Mutational analysis of a nanobody designed against a STAS/SEC14 domain-containing protein

A phenylalanine on a helix near the C-terminus was the most distinctive residue of the binding site on the target, a STAS/SEC14 domain-containing protein from Pseudoalteromonadaceae. The binder was a 117-residue nanobody, numbered here sequentially. All structures were predicted, and each effect came from comparing computed interfaces, not from measurement.

Target sequence: MEFKNHYGSVSIITDGPIIIGQFSGNINARLVNDFAVDLKKHISALAGKPWAYISHSTQLLATTPDAERGFTHLFRALQGTNCIATAYMFSSSIVLNQMKRIIAQAQSPIQIMDCLFDDLDSAKAYVLKQLEFAEMAC

Starting nanobody: EVQLVESGGGLVQPGGSLTLSCAASGFLSDNSNMAWYRQAPGKKRELVAYINPVRIALYMKSVKGRFTISRDNAKNSVYLQMNSLRAEDTAVYYCAALELRTQTVYWGQGTLVTVSS

This is the structural model for those sequences.
């Protein structure tokens, strides 16, 4: 489902155990909440199976301070789920710096430079290898 | 070149406890996924427990609540605390690591755990 306003948009698509969040433009806290609600529906549909997340955000320009706080809350909440792998596709240095703050504030040891990709196929291969290693879908 | 070395296996009575350790030598990044697998005679190797770089842990159903996986990133080590051991836990236990940067899977040589009634 897509959610948008005058400044930005968010949508979710899936590919098996992979949930892909697509962000464009400037993201406010309301769009983060809409994303979180829709994401929880997709997580529930996985019926407790391990899954992976890709941020497909090459068109994302920036997030507001309130949106950044919203993402931090969401990132902490997802630590209680079976999301075992994440990959990121960003074009904006502003977004990259915002994501580094979110990871640090959520107290995550993720090294984002090791999971940053230029294309979706590479991001998918990266997360699928982790799912296969964990043998969660089989 | 990464080498994985398991230790801590042995003979234990049902209801007993063991701690398995796995140390990686060489360069293994903090983004590595680590796991314990086991293989009983005549059976396929199966995942026992998994832990990723952010310490999300997953367990096979038969060991959940009895086994705990943990990691020490500073020492490139993973541990498996095994409590309330049962005869069906008898197997060779293998440490495995997925190096995410190279997407290479490394395996240890295994350590035998025997639970004898």
């Amino acid at each position: 489902m897509e959610f948008k306003n005058h400044y930005g948009s968010v949508s979710i698509i899936t590919d098996g155990p992979i949930i892909i969040g697509q962000f464009s433009g400037n993201i406010n806290a309301r769009l983060v909440n809409d994303f979180a609600v829709d994401l929880k529906k997709h997580i529930s549909a996985l019926a407790g199976k391990p899954w992976a997340y890709i941020s497909h955000s090459t068109q994302l320009l920036a997030t507001t301070p309130d949106a950044e706080r919203g993402f931090t809350h969401l990132f902490r909440a997802l630590q209680g789920t079976n999301c075992i792998a994440t990959a990121y596709m960003f074009s904006s240095s502003i977004v990259l710096n915002q994501m580094k703050r979110i990871i640090a504030q959520a107290q995550s040891p993720i090294q984002i430079m090791d999971c940053l990709f230029d294309d979706l196929d590479s991001a998918k291969a990266y997360v699928l290898k982790q799912l296969e290693f964990a043998e969660m879908a089989c | 070149e990464v080498q994985l070395v398991e230790s801590g296996g042995g003979l234990v009575q049902p209801g007993g406890s063991l701690t398995l350790s796995c140390a990686a030598s060489g360069f293994l990044s903090d983004n590595s996924n680590m796991a314990w697998y086991r293989q009983a005679p005549g059976k396929k190797r199966e995942l026992v427990a998994y832990i990723n770089p952010v310490r999300i842990a997953l367990y096979m159903k038969s060991v959940k609540g009895r086994f705990t996986i943990s990691r020490d990133n500073a020492k490139n080590s993973v541990y498996l605390q095994m409590n309330s051991l049962r005869a069906e836990d008898t197997a060779v236990y293998y440490c495995a690591a997925l190096e995410l940067r190279t997407q290479t899977v490394y395996w240890g040589q295994g350590t035998l755990v025997t639970v004898s009634s």

In the starting model, binder residues N33, A35, Y50, A96, L98 and V105 surrounded this phenylalanine, target F133. Each candidate was made from the baseline, the best design up to that point, and its mutations were kept only if it ranked higher.

The first candidate, N33L, replaced a CDR1 asparagine that rested against target F133. Benchmarked against the baseline, it ranked lower for predicted binding. No reliable pose emerged, though a greasy side chain may have been ill suited to a spot near the polar target residue Q130.

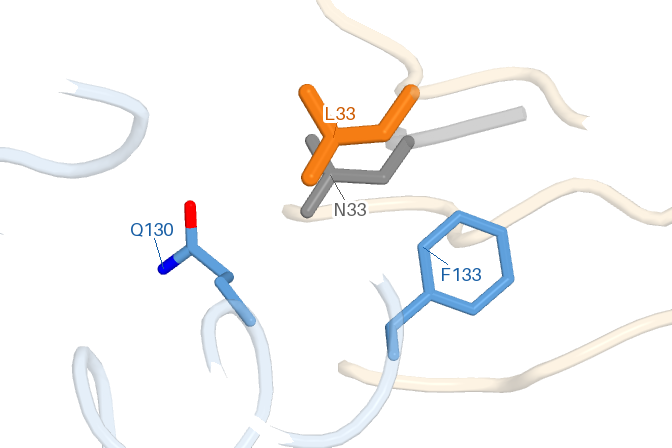
N33L is shown with target Q130 and F133, the old side chain in gray, the new one in orange and the target residues in blue. The close-ups each come from a single predicted structure, whose polar contacts are dashed; the description keeps to bonds found in a majority of the models.

A57K changed a CDR2 alanine with no consistent target contact. The mutation probably left the binder holding the target more tightly in the model, and it entered the baseline. The lysine made no consistent contact either, but neighbouring binder I56 now lay against target I84, suggesting an indirect effect on the loop.

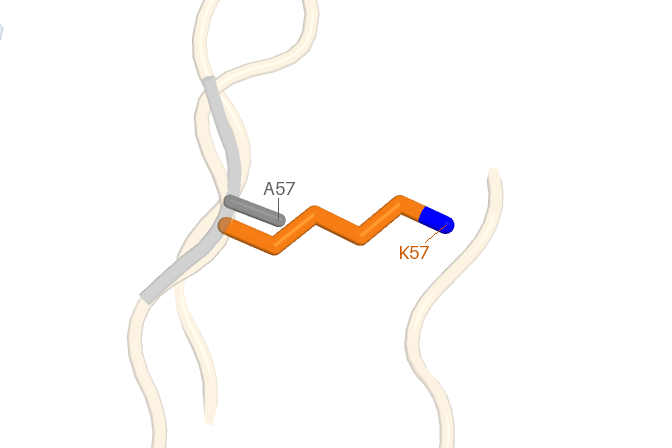
A57K is shown with no target residue near enough to draw.

In CDR3, L100Y replaced a leucine that leaned on target Q130. The binder ended up with worse predicted binding. The tyrosine met target D114 and hydrogen-bonded to it, binder N33 and Q103 bonded to target Q130, and Q103 also reached target K129. These added contacts did not explain the decline.

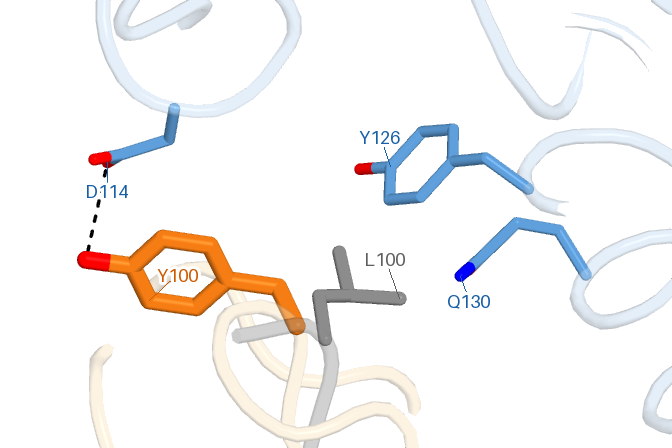
L100Y is shown with target D114, Y126 and Q130.

P53A removed a CDR2 proline that grazed target P109. According to the model, it likely had little effect on binding, and proline stayed. Alanine made the same marginal contact, so the ring seemed to contribute little.

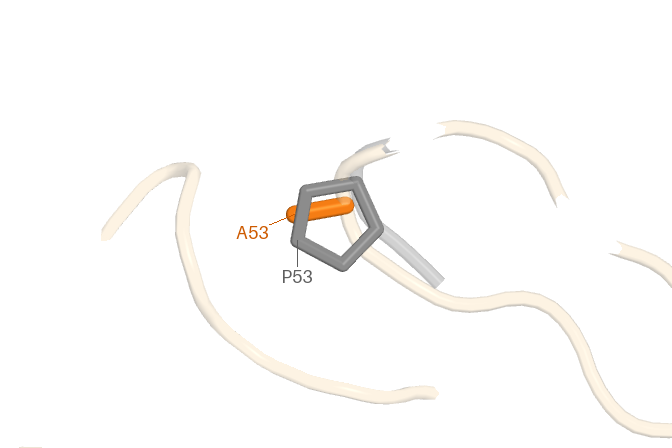
P53A is shown with no target residue near enough to draw.

M34D put an acidic residue in place of a CDR1 methionine that only brushed target F133. Compared with the baseline, the variant ranked higher for predicted binding and replaced it. Aspartate touched F133 just as lightly, while binder I56 gained contact with target N82 and binder R101 with target D114. The benefit may have come from a shift in the surrounding loops.

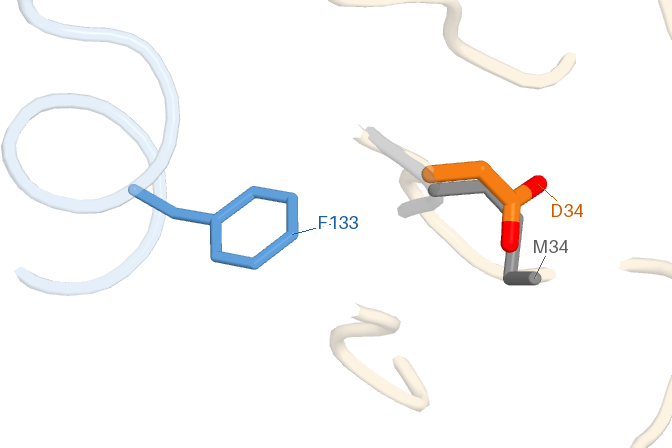
M34D is shown with target F133.

N33Q lengthened the amide side chain lying against target F133. It probably left predicted binding about as tight as before, and was not adopted. Glutamine kept the F133 contact, lay along target Q130, and hydrogen-bonded to both Q130 and the backbone of target I84. The new bonds may only have repaid the cost of taking polar groups out of water.

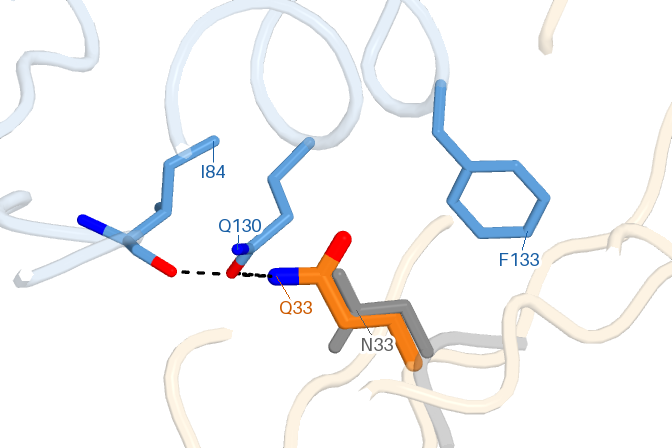
N33Q is shown with target I84, Q130 and F133.

As for D30S, which changed a CDR1 aspartate lacking any persistent target contact, the binder was predicted to bind about as well as before. Serine also stayed clear of the target, suggesting that the charge mattered little. The baseline was unchanged.

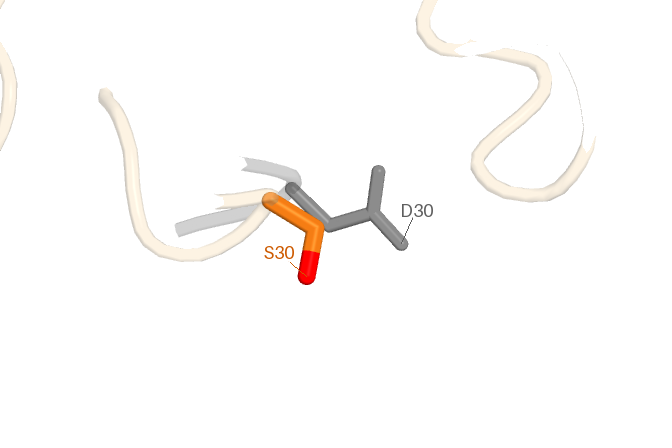
D30S is shown with no target residue near enough to draw.

The next candidate combined the reversion D34M with Y50W, L58Y and Q103F. In the baseline, D34 grazed target F133, Y50 lay against target F133 and A134, L58 met target P50, and Q103 met target Y126 and K129. The model indicated that the set likely diminished binding greatly, and it gave no dependable pose. Three larger aromatic residues may have crowded the interface, and the earlier gain at position 34 was undone, but no single mutation could be blamed.

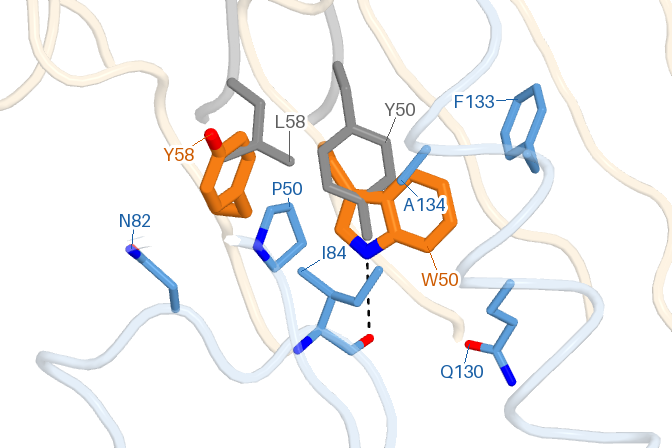
Y50W and L58Y are shown with target P50, N82, I84, Q130, F133 and A134.

N52I replaced a CDR2 asparagine that, in this baseline, lightly touched target I84. Set against the baseline, it ranked far lower for predicted binding. Isoleucine did pack against I84, and binder Y37 reached target M136. However, the asparagine had hydrogen-bonded to the I84 backbone in the starting model, and a hydrocarbon may have covered that polar group without satisfying it.

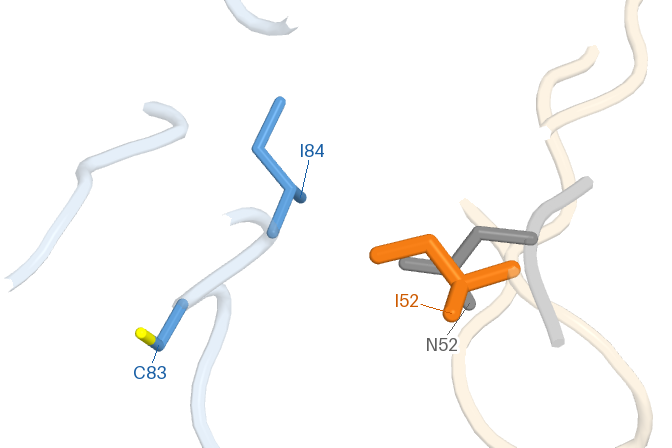
N52I is shown with target C83 and I84.

L98R introduced a charge at a CDR3 leucine nestled among target K129, Q130 and F133. It probably left the modelled binder attached far less tightly. The complex could not be placed with confidence. Arginine plausibly disrupted the nonpolar packing around F133 while bringing a like charge close to K129.

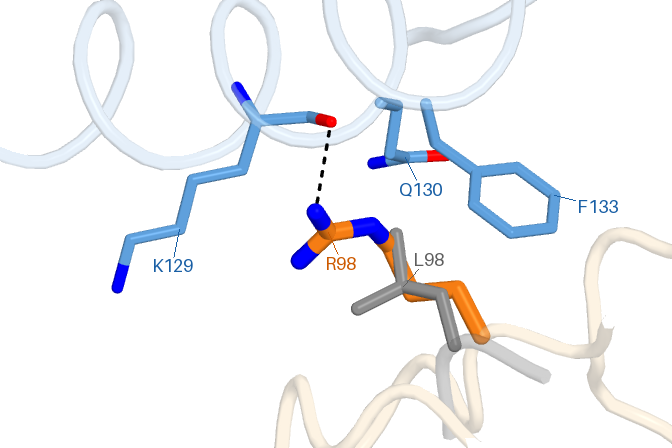
L98R is shown with target K129, Q130 and F133.

N33I exchanged the asparagine beside target F133 for a branched hydrophobic residue. Predicted binding ended up much worse. Isoleucine contacted target Q130 and F133, but its side chain could form no hydrogen bonds. Since leucine had also lost ground and glutamine had not, the position appeared to prefer a polar amide.

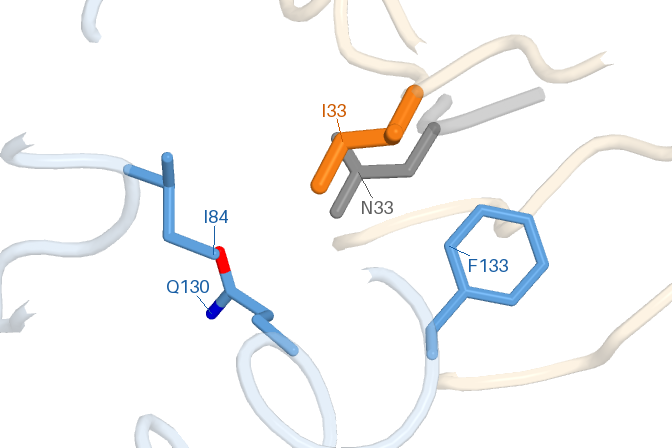
N33I is shown with target I84, Q130 and F133.

L100K placed a lysine where leucine had rested on target Q130. By the model's account, it likely diminished binding. Lysine kept that contact, and binder Q103 gained a hydrogen bond to the backbone of target Y126. Together with the tyrosine result, this suggested that a compact aliphatic side chain suited the position better.

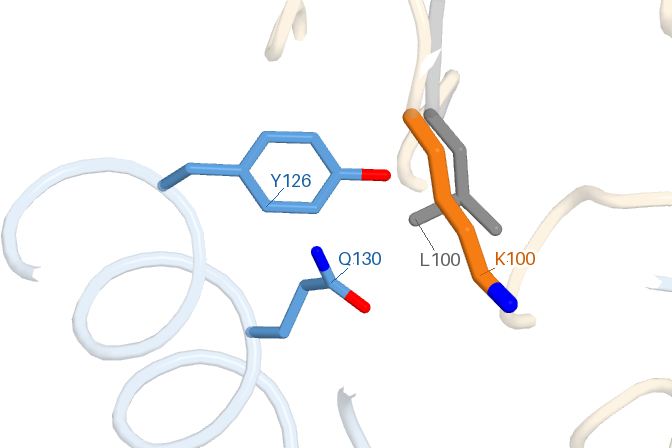
L100K is shown with target Y126 and Q130.

Q103M altered a CDR3 glutamine lying against target Y126 and K129. It ranked about level with the baseline for predicted binding and was not kept. Methionine touched the same residues, so length may have mattered more here than polarity.

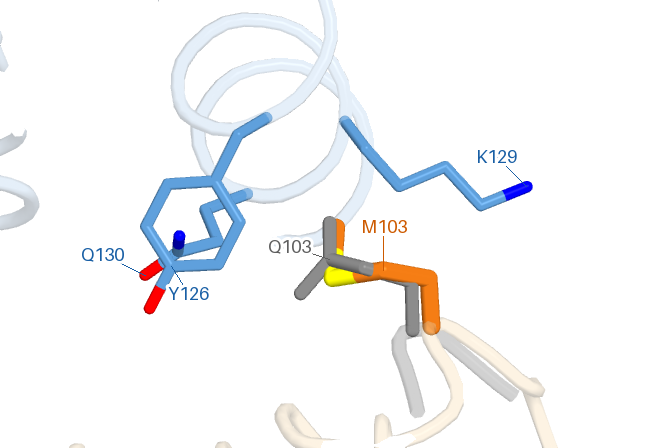
Q103M is shown with target Y126, K129 and Q130.

V105W enlarged a CDR3 valine that made glancing contact with target K129 and F133. In the prediction, this probably left binding much weaker. Tryptophan pressed against target E132 and F133, while binder I56 lost its contact with target N82. The bulky ring may have pushed the nanobody out of position.

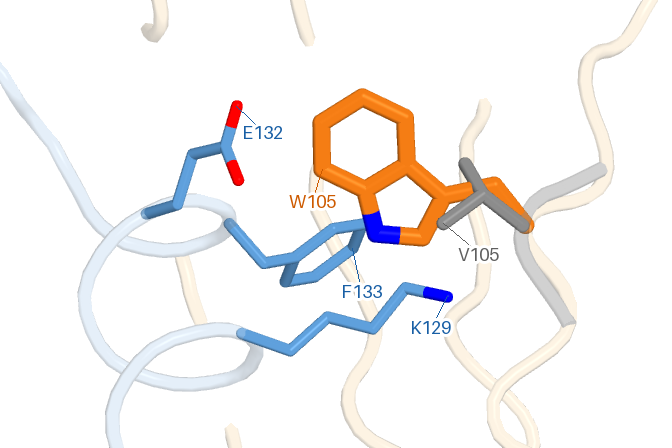
V105W is shown with target K129, E132 and F133.

Another candidate combined D34G, A35G, N52Y and I56P. Beforehand, D34 grazed target F133 and A35 sat against it, N52 brushed target I84, and I56 lay along target N82, C83 and I84. With these mutations, the binder ended up with far worse predicted binding and no trustworthy pose. The glycines could have loosened the fold, and the tyrosine or proline could have distorted CDR2, but their effects were not separable.

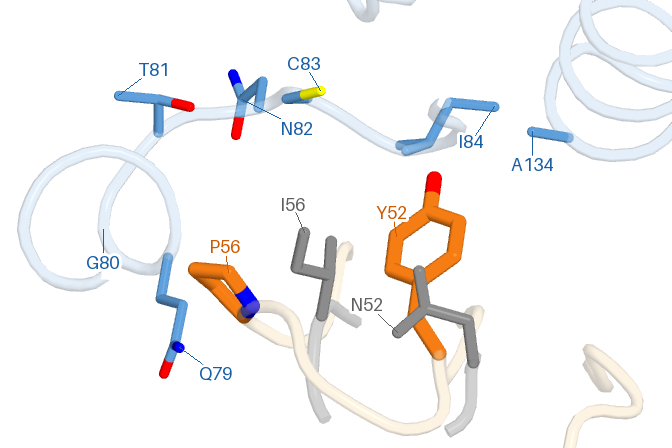
I56P and N52Y are shown with target Q79, G80, T81, N82, C83, I84 and A134.

N33Q was then combined with R55G, I56V and A97V. In the baseline, N33 rested on target F133, R55 had no consistent partner, I56 lay along target N82, C83 and I84, and A97 grazed target F133. The model suggested that the combination likely enhanced binding, and it became the baseline. Binder Q33 again packed against target Q130 and F133 and hydrogen-bonded to Q130 and the I84 backbone. Binder G55 had no consistent partner, V56 retained only target I84, and V97 still grazed target F133. Because N33Q alone had been neutral, the gain apparently required at least one of the other mutations, although the contacts did not reveal which.

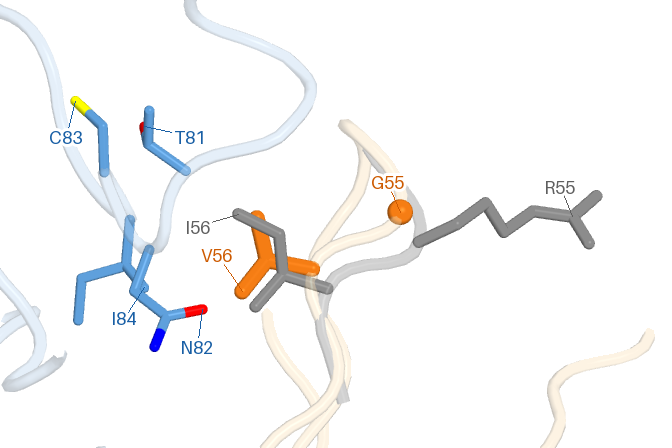
I56V and R55G are shown with target T81, N82, C83 and I84.

A35D replaced a CDR1 alanine that sat directly against target F133. Benchmarked against the new baseline, it ranked far lower for predicted binding. No reliable pose was obtained, perhaps because a larger, charged side chain could not be buried beside the aromatic ring.

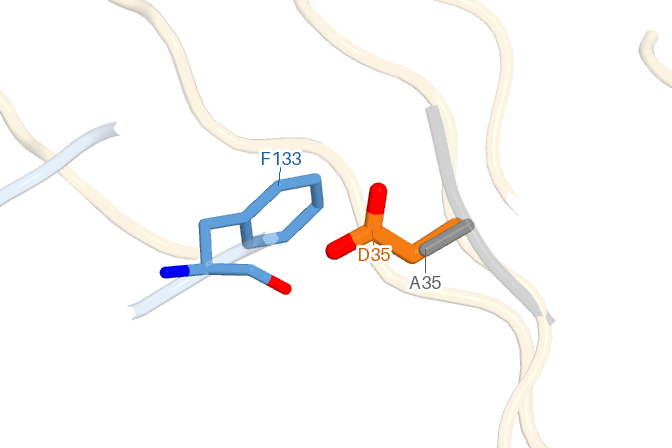
A35D is shown with target F133, with the variant overlaid on the earlier design's pose.

The best design overall carried N33Q, M34D, R55G, I56V, A57K and A97V. It ranked far above the starting nanobody for predicted binding, and its interface was modelled with confidence.

Final nanobody: EVQLVESGGGLVQPGGSLTLSCAASGFLSDNSQDAWYRQAPGKKRELVAYINPVGVKLYMKSVKGRFTISRDNAKNSVYLQMNSLRAEDTAVYYCAVLELRTQTVYWGQGTLVTVSS

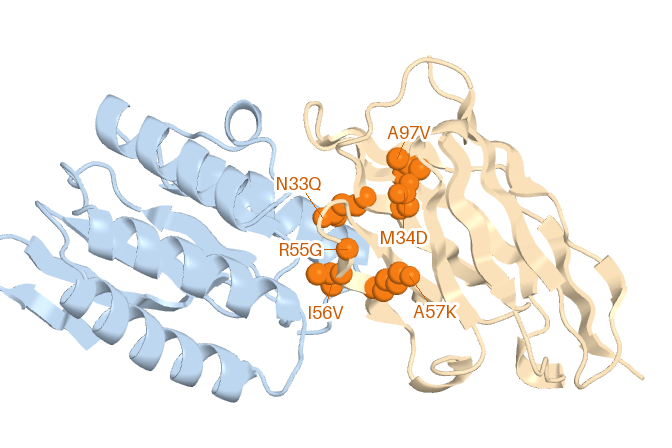
The whole final complex is shown with the target in pale blue, the binder in pale orange and the side chains that differ from the start as orange spheres.

Overall, the predictions favored a snug, uncharged pocket around target F133, built from small residues at binder A35 and A96, aliphatic ones at L98 and V105, an aromatic at Y50 and an amide at position 33. Polar groups secured the rim: binder Q33 and N52 bonded to the target I84 backbone, Q33 also to target Q130, and binder Y37 to the target F133 backbone. Farther out, binder N31 formed a hydrogen bond and R101 a salt bridge with target D114, while binder L47, V54, V56 and L58 packed against target A134, P109, I84 and P50, respectively.

The predictions also favored leucine over tyrosine or lysine at binder position 100, along with D34 and K57, which seemed to act indirectly. They argued against charge at binder positions 35 and 98, hydrophobic replacements for the amides at 33 and 52, and a bulky ring at 105. Extra contacts alone were no assurance of better predicted binding.